User: The target is a DUF4031 domain-containing protein from Pseudomonadota.

Target sequence: MTVYVDDMRAQVGPHVLCHMIADTEAELHAMADAIGQPRHRYQGDHYDISWAQRARAVALGAMEITMRQAGSMHSRRKQLGFLGSPHDAVQWLRAHVASTRGRM

Starting binder: EDLDNISHKAQILLRLSWKLTKYLALVDPSKPDALDIALAMLEASPEISEEERGSFRELRRRVRERAGGGDPVVAFYEVFAELRQ

A model of the two together, with the target as the first chain:
């Protein structure tokens, strides 16, 4: 299972929210169902979940990442078709942007 | 459930927070104005709507009012919470 939850702390009403993404939509939606996040809250590429739901997702096997990793992985999926490892995502994004600027 | 009844402004700010994540990855987190730089990059991008841009200007104004350094992720949390009041 390859579901990821980031470390955002956006307060909305009584909830503190973060982002959830996954390697596949099927894995993402299955985790959303398991933590009680309804399908209509799907944002097309992620869910916004509460920190209570985040804790449940981690207990069910989700990997904790940073916002910087989540954004880098999302950018990588748009470019290459897959999220890849959180560990090298920020480095990949910075190299990708530098290459694009070097080409003019 | 409470997410279904959140304000339109809060929904816009959540969408902006997702779009901001890559710019947070691109800025140097040790710089005291890193969050404001990341916000400036997003504001200049073509990916935000005119509606989002209006809420974004308020966000940037509040970031400037805080002035000073620190972890951009922590600074974003603090500004985001302030806009909810």
């Amino acid at each position: 299972m390859t579901v990821y939850v980031d470390d955002m702390r956006a307060q909305v009403g009584p909830h503190v929210l973060c982002h959830m993404i996954a390697d596949t939509e099927a894995e993402l939606h299955a985790m959303a169902d398991a933590i009680g996040q309804p399908r209509h809250r799907y944002q097309g590429d992620h869910y916004d979940i509460s920190w209570a739901q985040r804790a449940r997702a981690v207990a069910l096997g989700a990997m904790e990442i940073t916002m910087r990793q989540a954004g880098s992985m999302h950018s990588r999926r748009k470019q290459l078709g897959f999220l890849g490892s959180p560990h090298d995502a920020v480095q990949w994004l910075r190299a990708h942007v530098a290459s694009t600027r070097g080409r003019m | 459930e409470d997410l279904d009844n959140i304000s339109h402004k809060a929904q816009i700010l959540l969408r902006l927070s997702w779009k901001l994540t890559k710019y947070l990855a691109l800025v140097d987190p040790s710089k005291p104005d890193a969050l404001d730089i990341a916000l400036a990059m997003l504001e200049a991008s073509p990916e935000i709507s005119e509606e989002e841009r209006g809420s974004f200007r308020e966000l940037r104004r509040r970031v400037r009012e805080r002035a000073g350094g620190g972890d951009p992720v922590v600074a974003f949390y603090e500004v985001f919470a302030e806009l909810r009041q």

Model: All structures and outcomes discussed here are computational predictions, not measurements.

User: How does W18→Y, in the binder's first helix, compare with the starting parent?

Model: It underperforms in silico. W18 rests against target H19, I21, D45, H46 and H74 and hydrogen-bonds to D45. Tyrosine bonds to H19 and H74 instead and loses D45, while contacts also shift elsewhere. Its smaller ring probably fills this pocket less well.

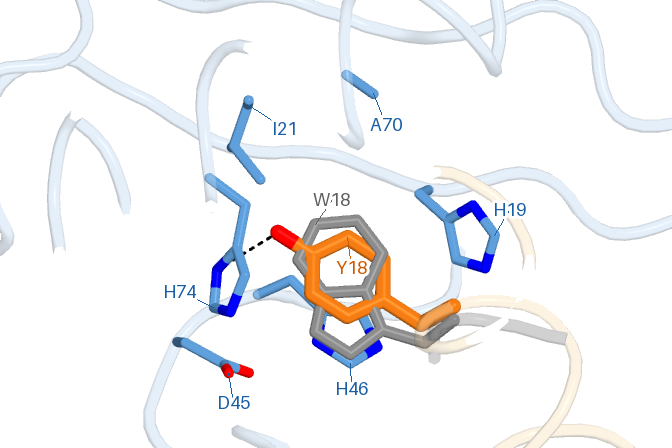
W18→Y beside target H19, I21, D45, H46 and H74, with the old side chain gray, the new one orange and target residues blue. In every panel, a dashed line is a polar contact in that particular model; only those that persist from model to model count as bonds in the text.

User: And W18→D?

Model: This variant underperforms the parent by a wide margin, and no reliable bound arrangement is predicted. Aspartate cannot supply tryptophan's broad surface, and its charge may repel target D45.

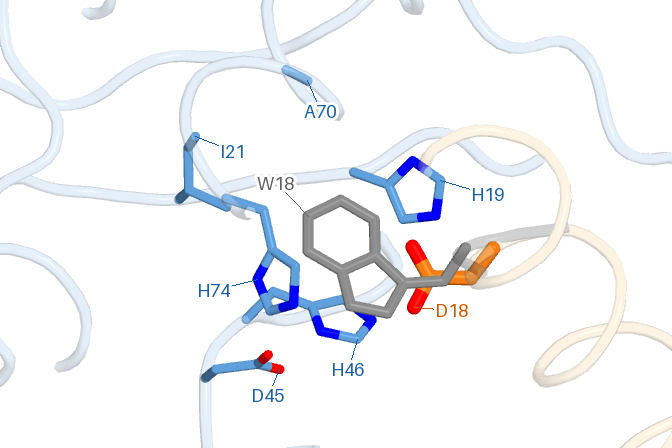
W18→D with target H19, I21, D45, H46 and H74.

User: What about Q11→K in the same helix?

Model: It matches the parent. Neither side chain touches the target consistently, which may be why the added charge makes little difference.

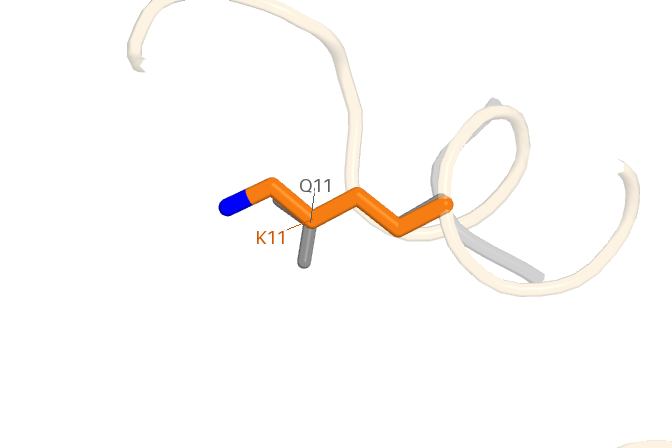
Q11→K, with no target residue close enough to draw.

User: What does L26→M do at the end of that helix?

Model: The variant underperforms. Leucine lies against L93, R94 and V97 on a target helix, whereas methionine misses R94. A branched, less flexible side chain seems to fit this patch better.

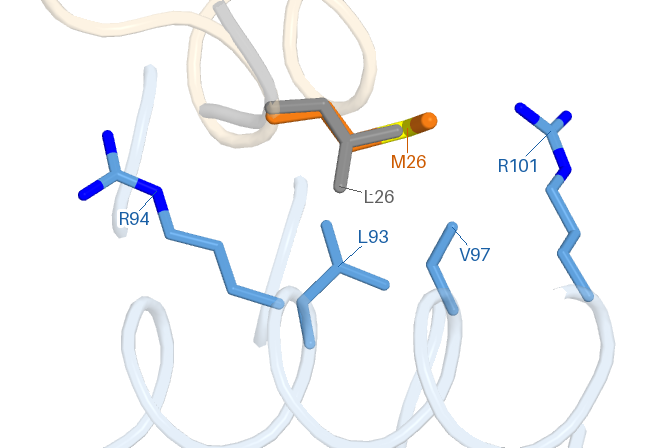
L26→M near target L93, R94 and V97.

User: How does P72→A fare in the fourth helix?

Model: It performs about as well as the parent. Proline only grazes target R68, and alanine has no lasting contact. Binder D71 loses its salt bridge to R68, while binder L3 and L24 gain packing against target R41 and R68, respectively, perhaps compensating.

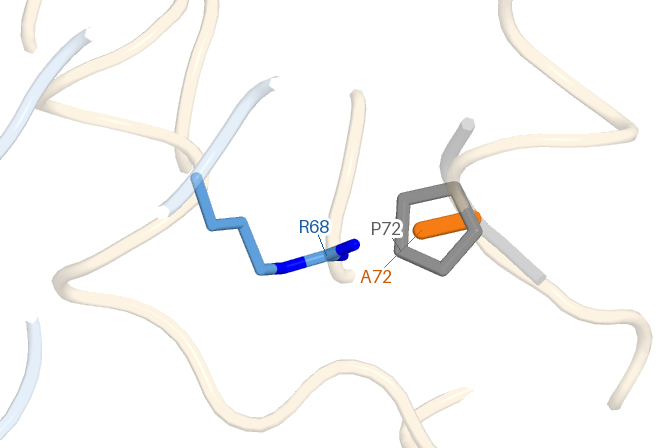
P72→A next to target R68.

User: Back in the first helix, what about S17→R?

Model: It underperforms in silico. Serine just brushes target M8, H19 and M67. Arginine presses against target M8, A10 and H19 and hydrogen-bonds to H19 and the L17 backbone. These added contacts do not explain the setback, though confining a long, charged side chain may be costly.

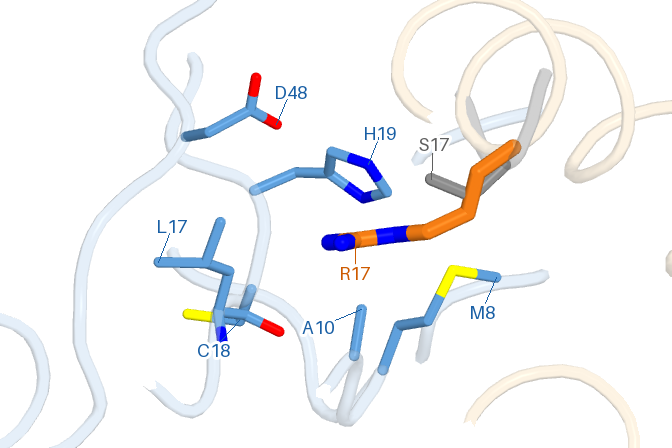
S17→R among target M8, A10, L17 and H19.

User: And S55→V in the third helix?

Model: This variant outperforms the parent and takes its place. Neither residue has a steady target contact. Elsewhere, binder L24 gains packing against target R68, while binder D71, Y77 and F80 lose contacts. The interface offers no clear explanation; valine may improve the binder's own packing.

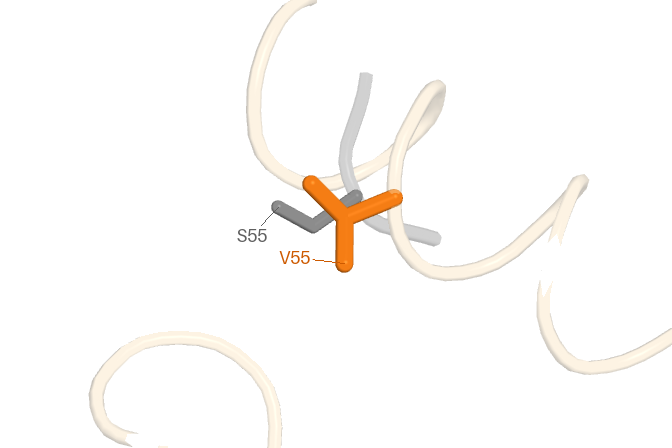
S55→V, with no target residue within drawing range.

User: On that parent, how does T21→A do?

Model: It underperforms. Both residues meet target M67 from the first helix, so the partner is unchanged, but the smaller alanine plausibly covers less of the methionine.

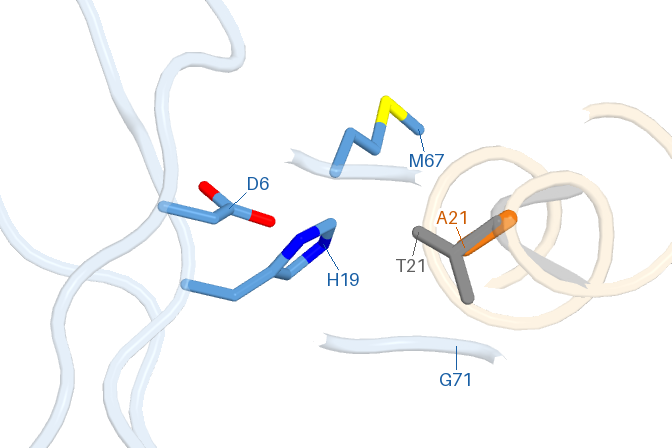
T21→A with target D6, H19, M67 and G71.

User: What about E1→D at the binder's N-terminus?

Model: The result is level with the parent, so E1 stays. Glutamate has no persistent contact here, and aspartate adds a backbone hydrogen bond to target H15. A bond from a presumably mobile chain end may be worth little.

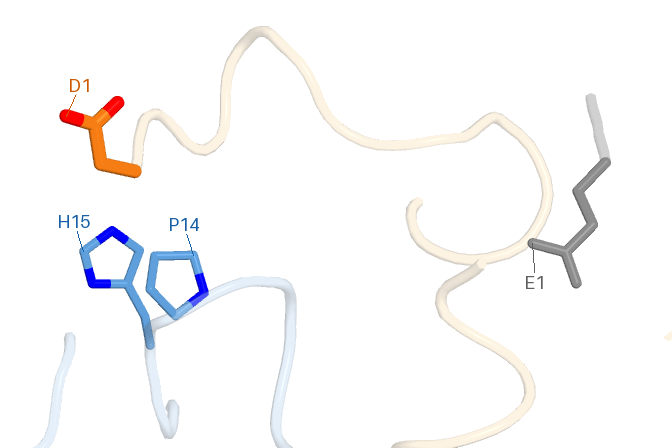
E1→D near target P14 and H15, with the old binder laid onto the new pose.

User: How does A10→L perform in the first helix?

Model: It underperforms the parent. Alanine makes no steady contact, while leucine reaches target V12, but binder Y77 loses its hydrogen bond to the target R9 backbone. The extra bulk may nudge the neighboring interface out of position.

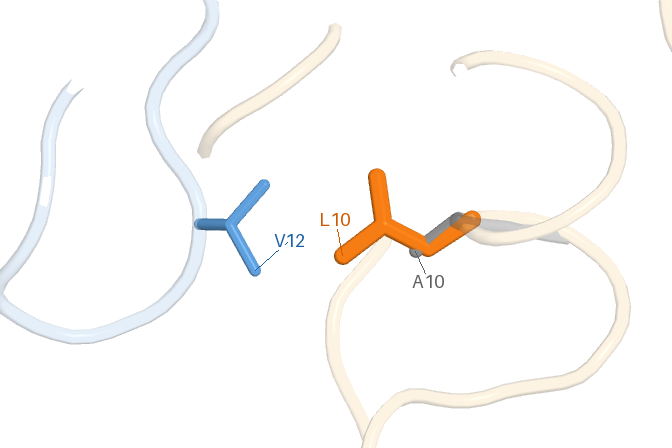
A10→L beside target V12.

User: And F56→A in the third helix?

Model: It outperforms in silico and joins S55→V in the new parent. Neither phenylalanine nor alanine engages the target consistently, so direct contacts cannot account for the gain. Removing the ring might let the binder's helices settle differently.

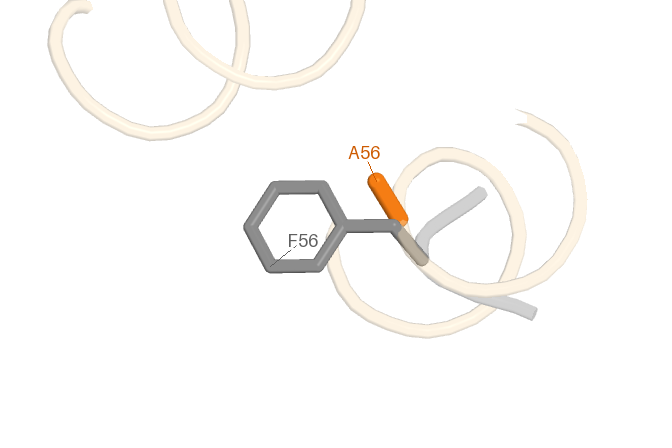
F56→A, with no target residue near enough to show.

User: What happens with L14→Y in the first helix?

Model: The variant underperforms heavily. Tyrosine touches target V12 and L17 as leucine does, but binder V27 and P29 lose their contacts with target R68. A larger ring with a polar tip may fit this hydrophobic patch poorly and shift the binder.

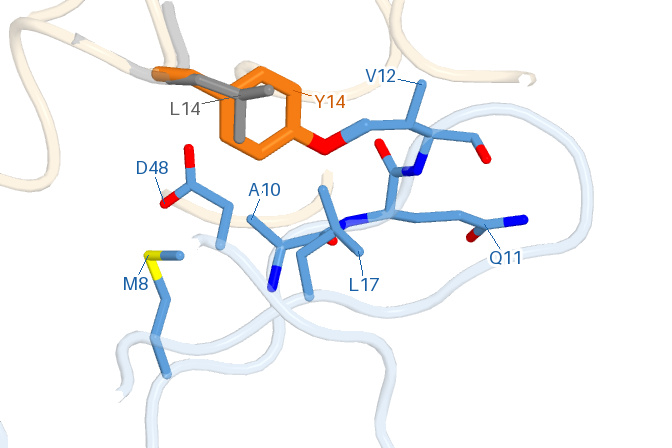
L14→Y among target residues including V12, L17 and D48.

User: What about K22→P, farther along that helix?

Model: It roughly ties the parent, which keeps K22. Proline preserves the packing against target G71 and removes a positive charge near target K78. Any relief from repulsion may be offset by the strain proline puts on a helix.

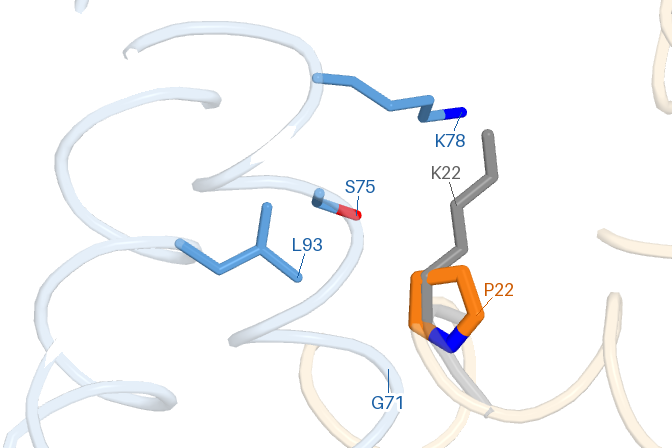
K22→P with target G71, S75, K78 and L93.

User: And L14→H?

Model: It underperforms by a large margin. Histidine keeps target L17 and gains a hydrogen bond to target D48, but gives up V12. Binder S17 also loses the hydrogen bond it makes to target H19 in this parent. Together with the tyrosine result, this suggests the site prefers an aliphatic side chain to a polar ring.

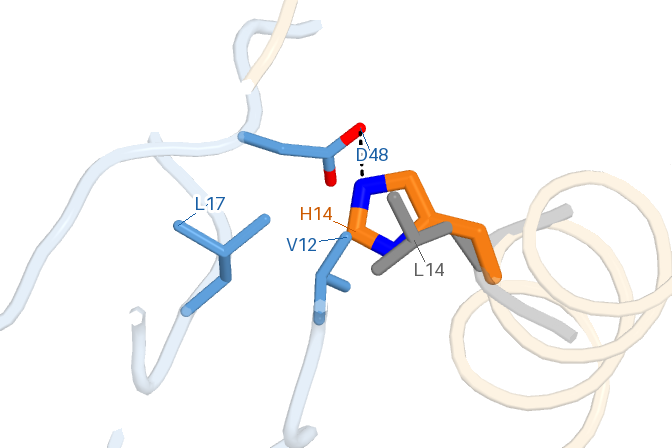
L14→H beside target V12, L17 and D48.

User: How does V27→E fare, in the loop after the first helix?

Model: Performance is essentially unchanged. The backbone hydrogen bond to target R94 survives, while the one to R68 disappears, as does binder A25's contact with target V90. This position interacts through backbone bonds, which may explain its tolerance.

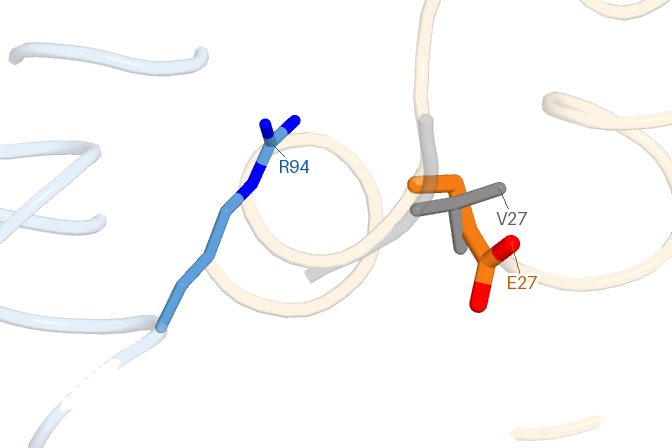
V27→E next to target R94.

User: What does R84→A do in the fourth helix?

Model: It outperforms the parent and is carried forward. Arginine hydrogen-bonds to the target Q11 backbone and leans on V12. Alanine keeps only the V12 contact, and binder Y77 loses its bond to the target R9 backbone. A small, helix-favoring residue may suit this nonpolar neighbor well enough to outweigh those losses.

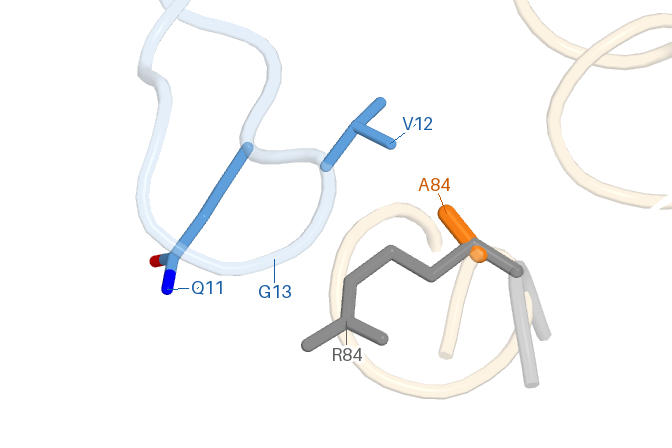
R84→A with target Q11, V12 and G13.

User: And E1→L?

Model: It is on par with the parent and is not kept. In this parent, E1 touches target H15 and forms a backbone hydrogen bond with it. Leucine loses that bond but spreads across target H15, Q37, I49, S50 and Q53. Again, extra contacts at the chain end seem to add little.

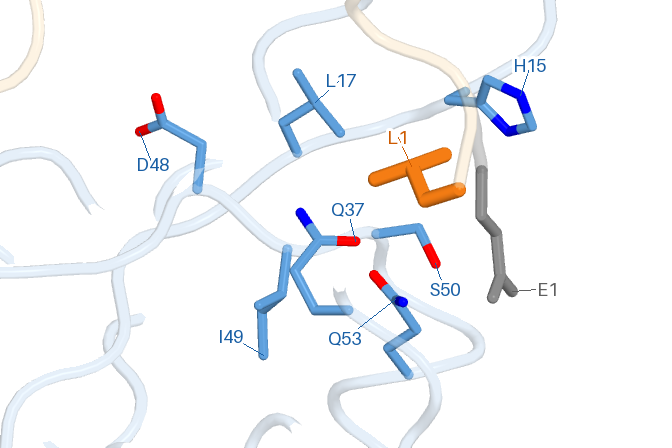
E1→L among target H15, Q37, I49, S50 and Q53.

User: Which design is best overall?

Model: The variant carrying S55→V + F56→A + R84→A, which far outperforms the starting binder in silico and has a confidently predicted interface.

Final binder: EDLDNISHKAQILLRLSWKLTKYLALVDPSKPDALDIALAMLEASPEISEEERGVARELRRRVRERAGGGDPVVAFYEVFAELAQ

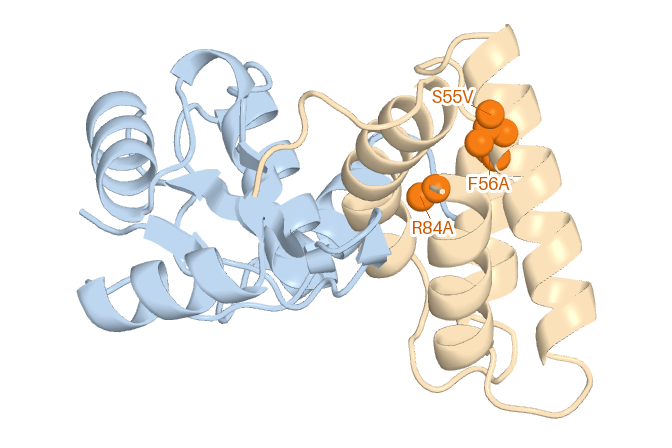
The whole final complex, with the target pale blue, the binder pale orange and side chains that differ from the start as orange spheres.

User: What does this target want from a binder?

Model: The predictions favor a first helix with closely fitting, largely nonpolar side chains. That means tryptophan at binder position 18 for the target pocket of H19, I21, D45, H46 and H74, and leucine at 14 for target V12 and L17. Threonine is preferred at 21, against target M67, and leucine at 26, against target L93, R94 and V97.

In the final model, binder L3 and D4 also engage target R41, and binder Y77 and F80 cover the target stretch from R9 to Q11, though no variant tests these positions. Alanine is favored over arginine at 84. Away from the interface, valine at 55 and alanine at 56 help, possibly through the binder's fold.

The predictions argue most strongly against aspartate at 18 and polar rings at 14. They also disfavor tyrosine at 18, leucine at 10, arginine at 17, alanine at 21 and methionine at 26. Binder positions 1, 11, 22, 27 and 72 tolerate the substitutions tried. Overall, predicted binding appears to depend more on the fit of the central side chains than on adding contacts.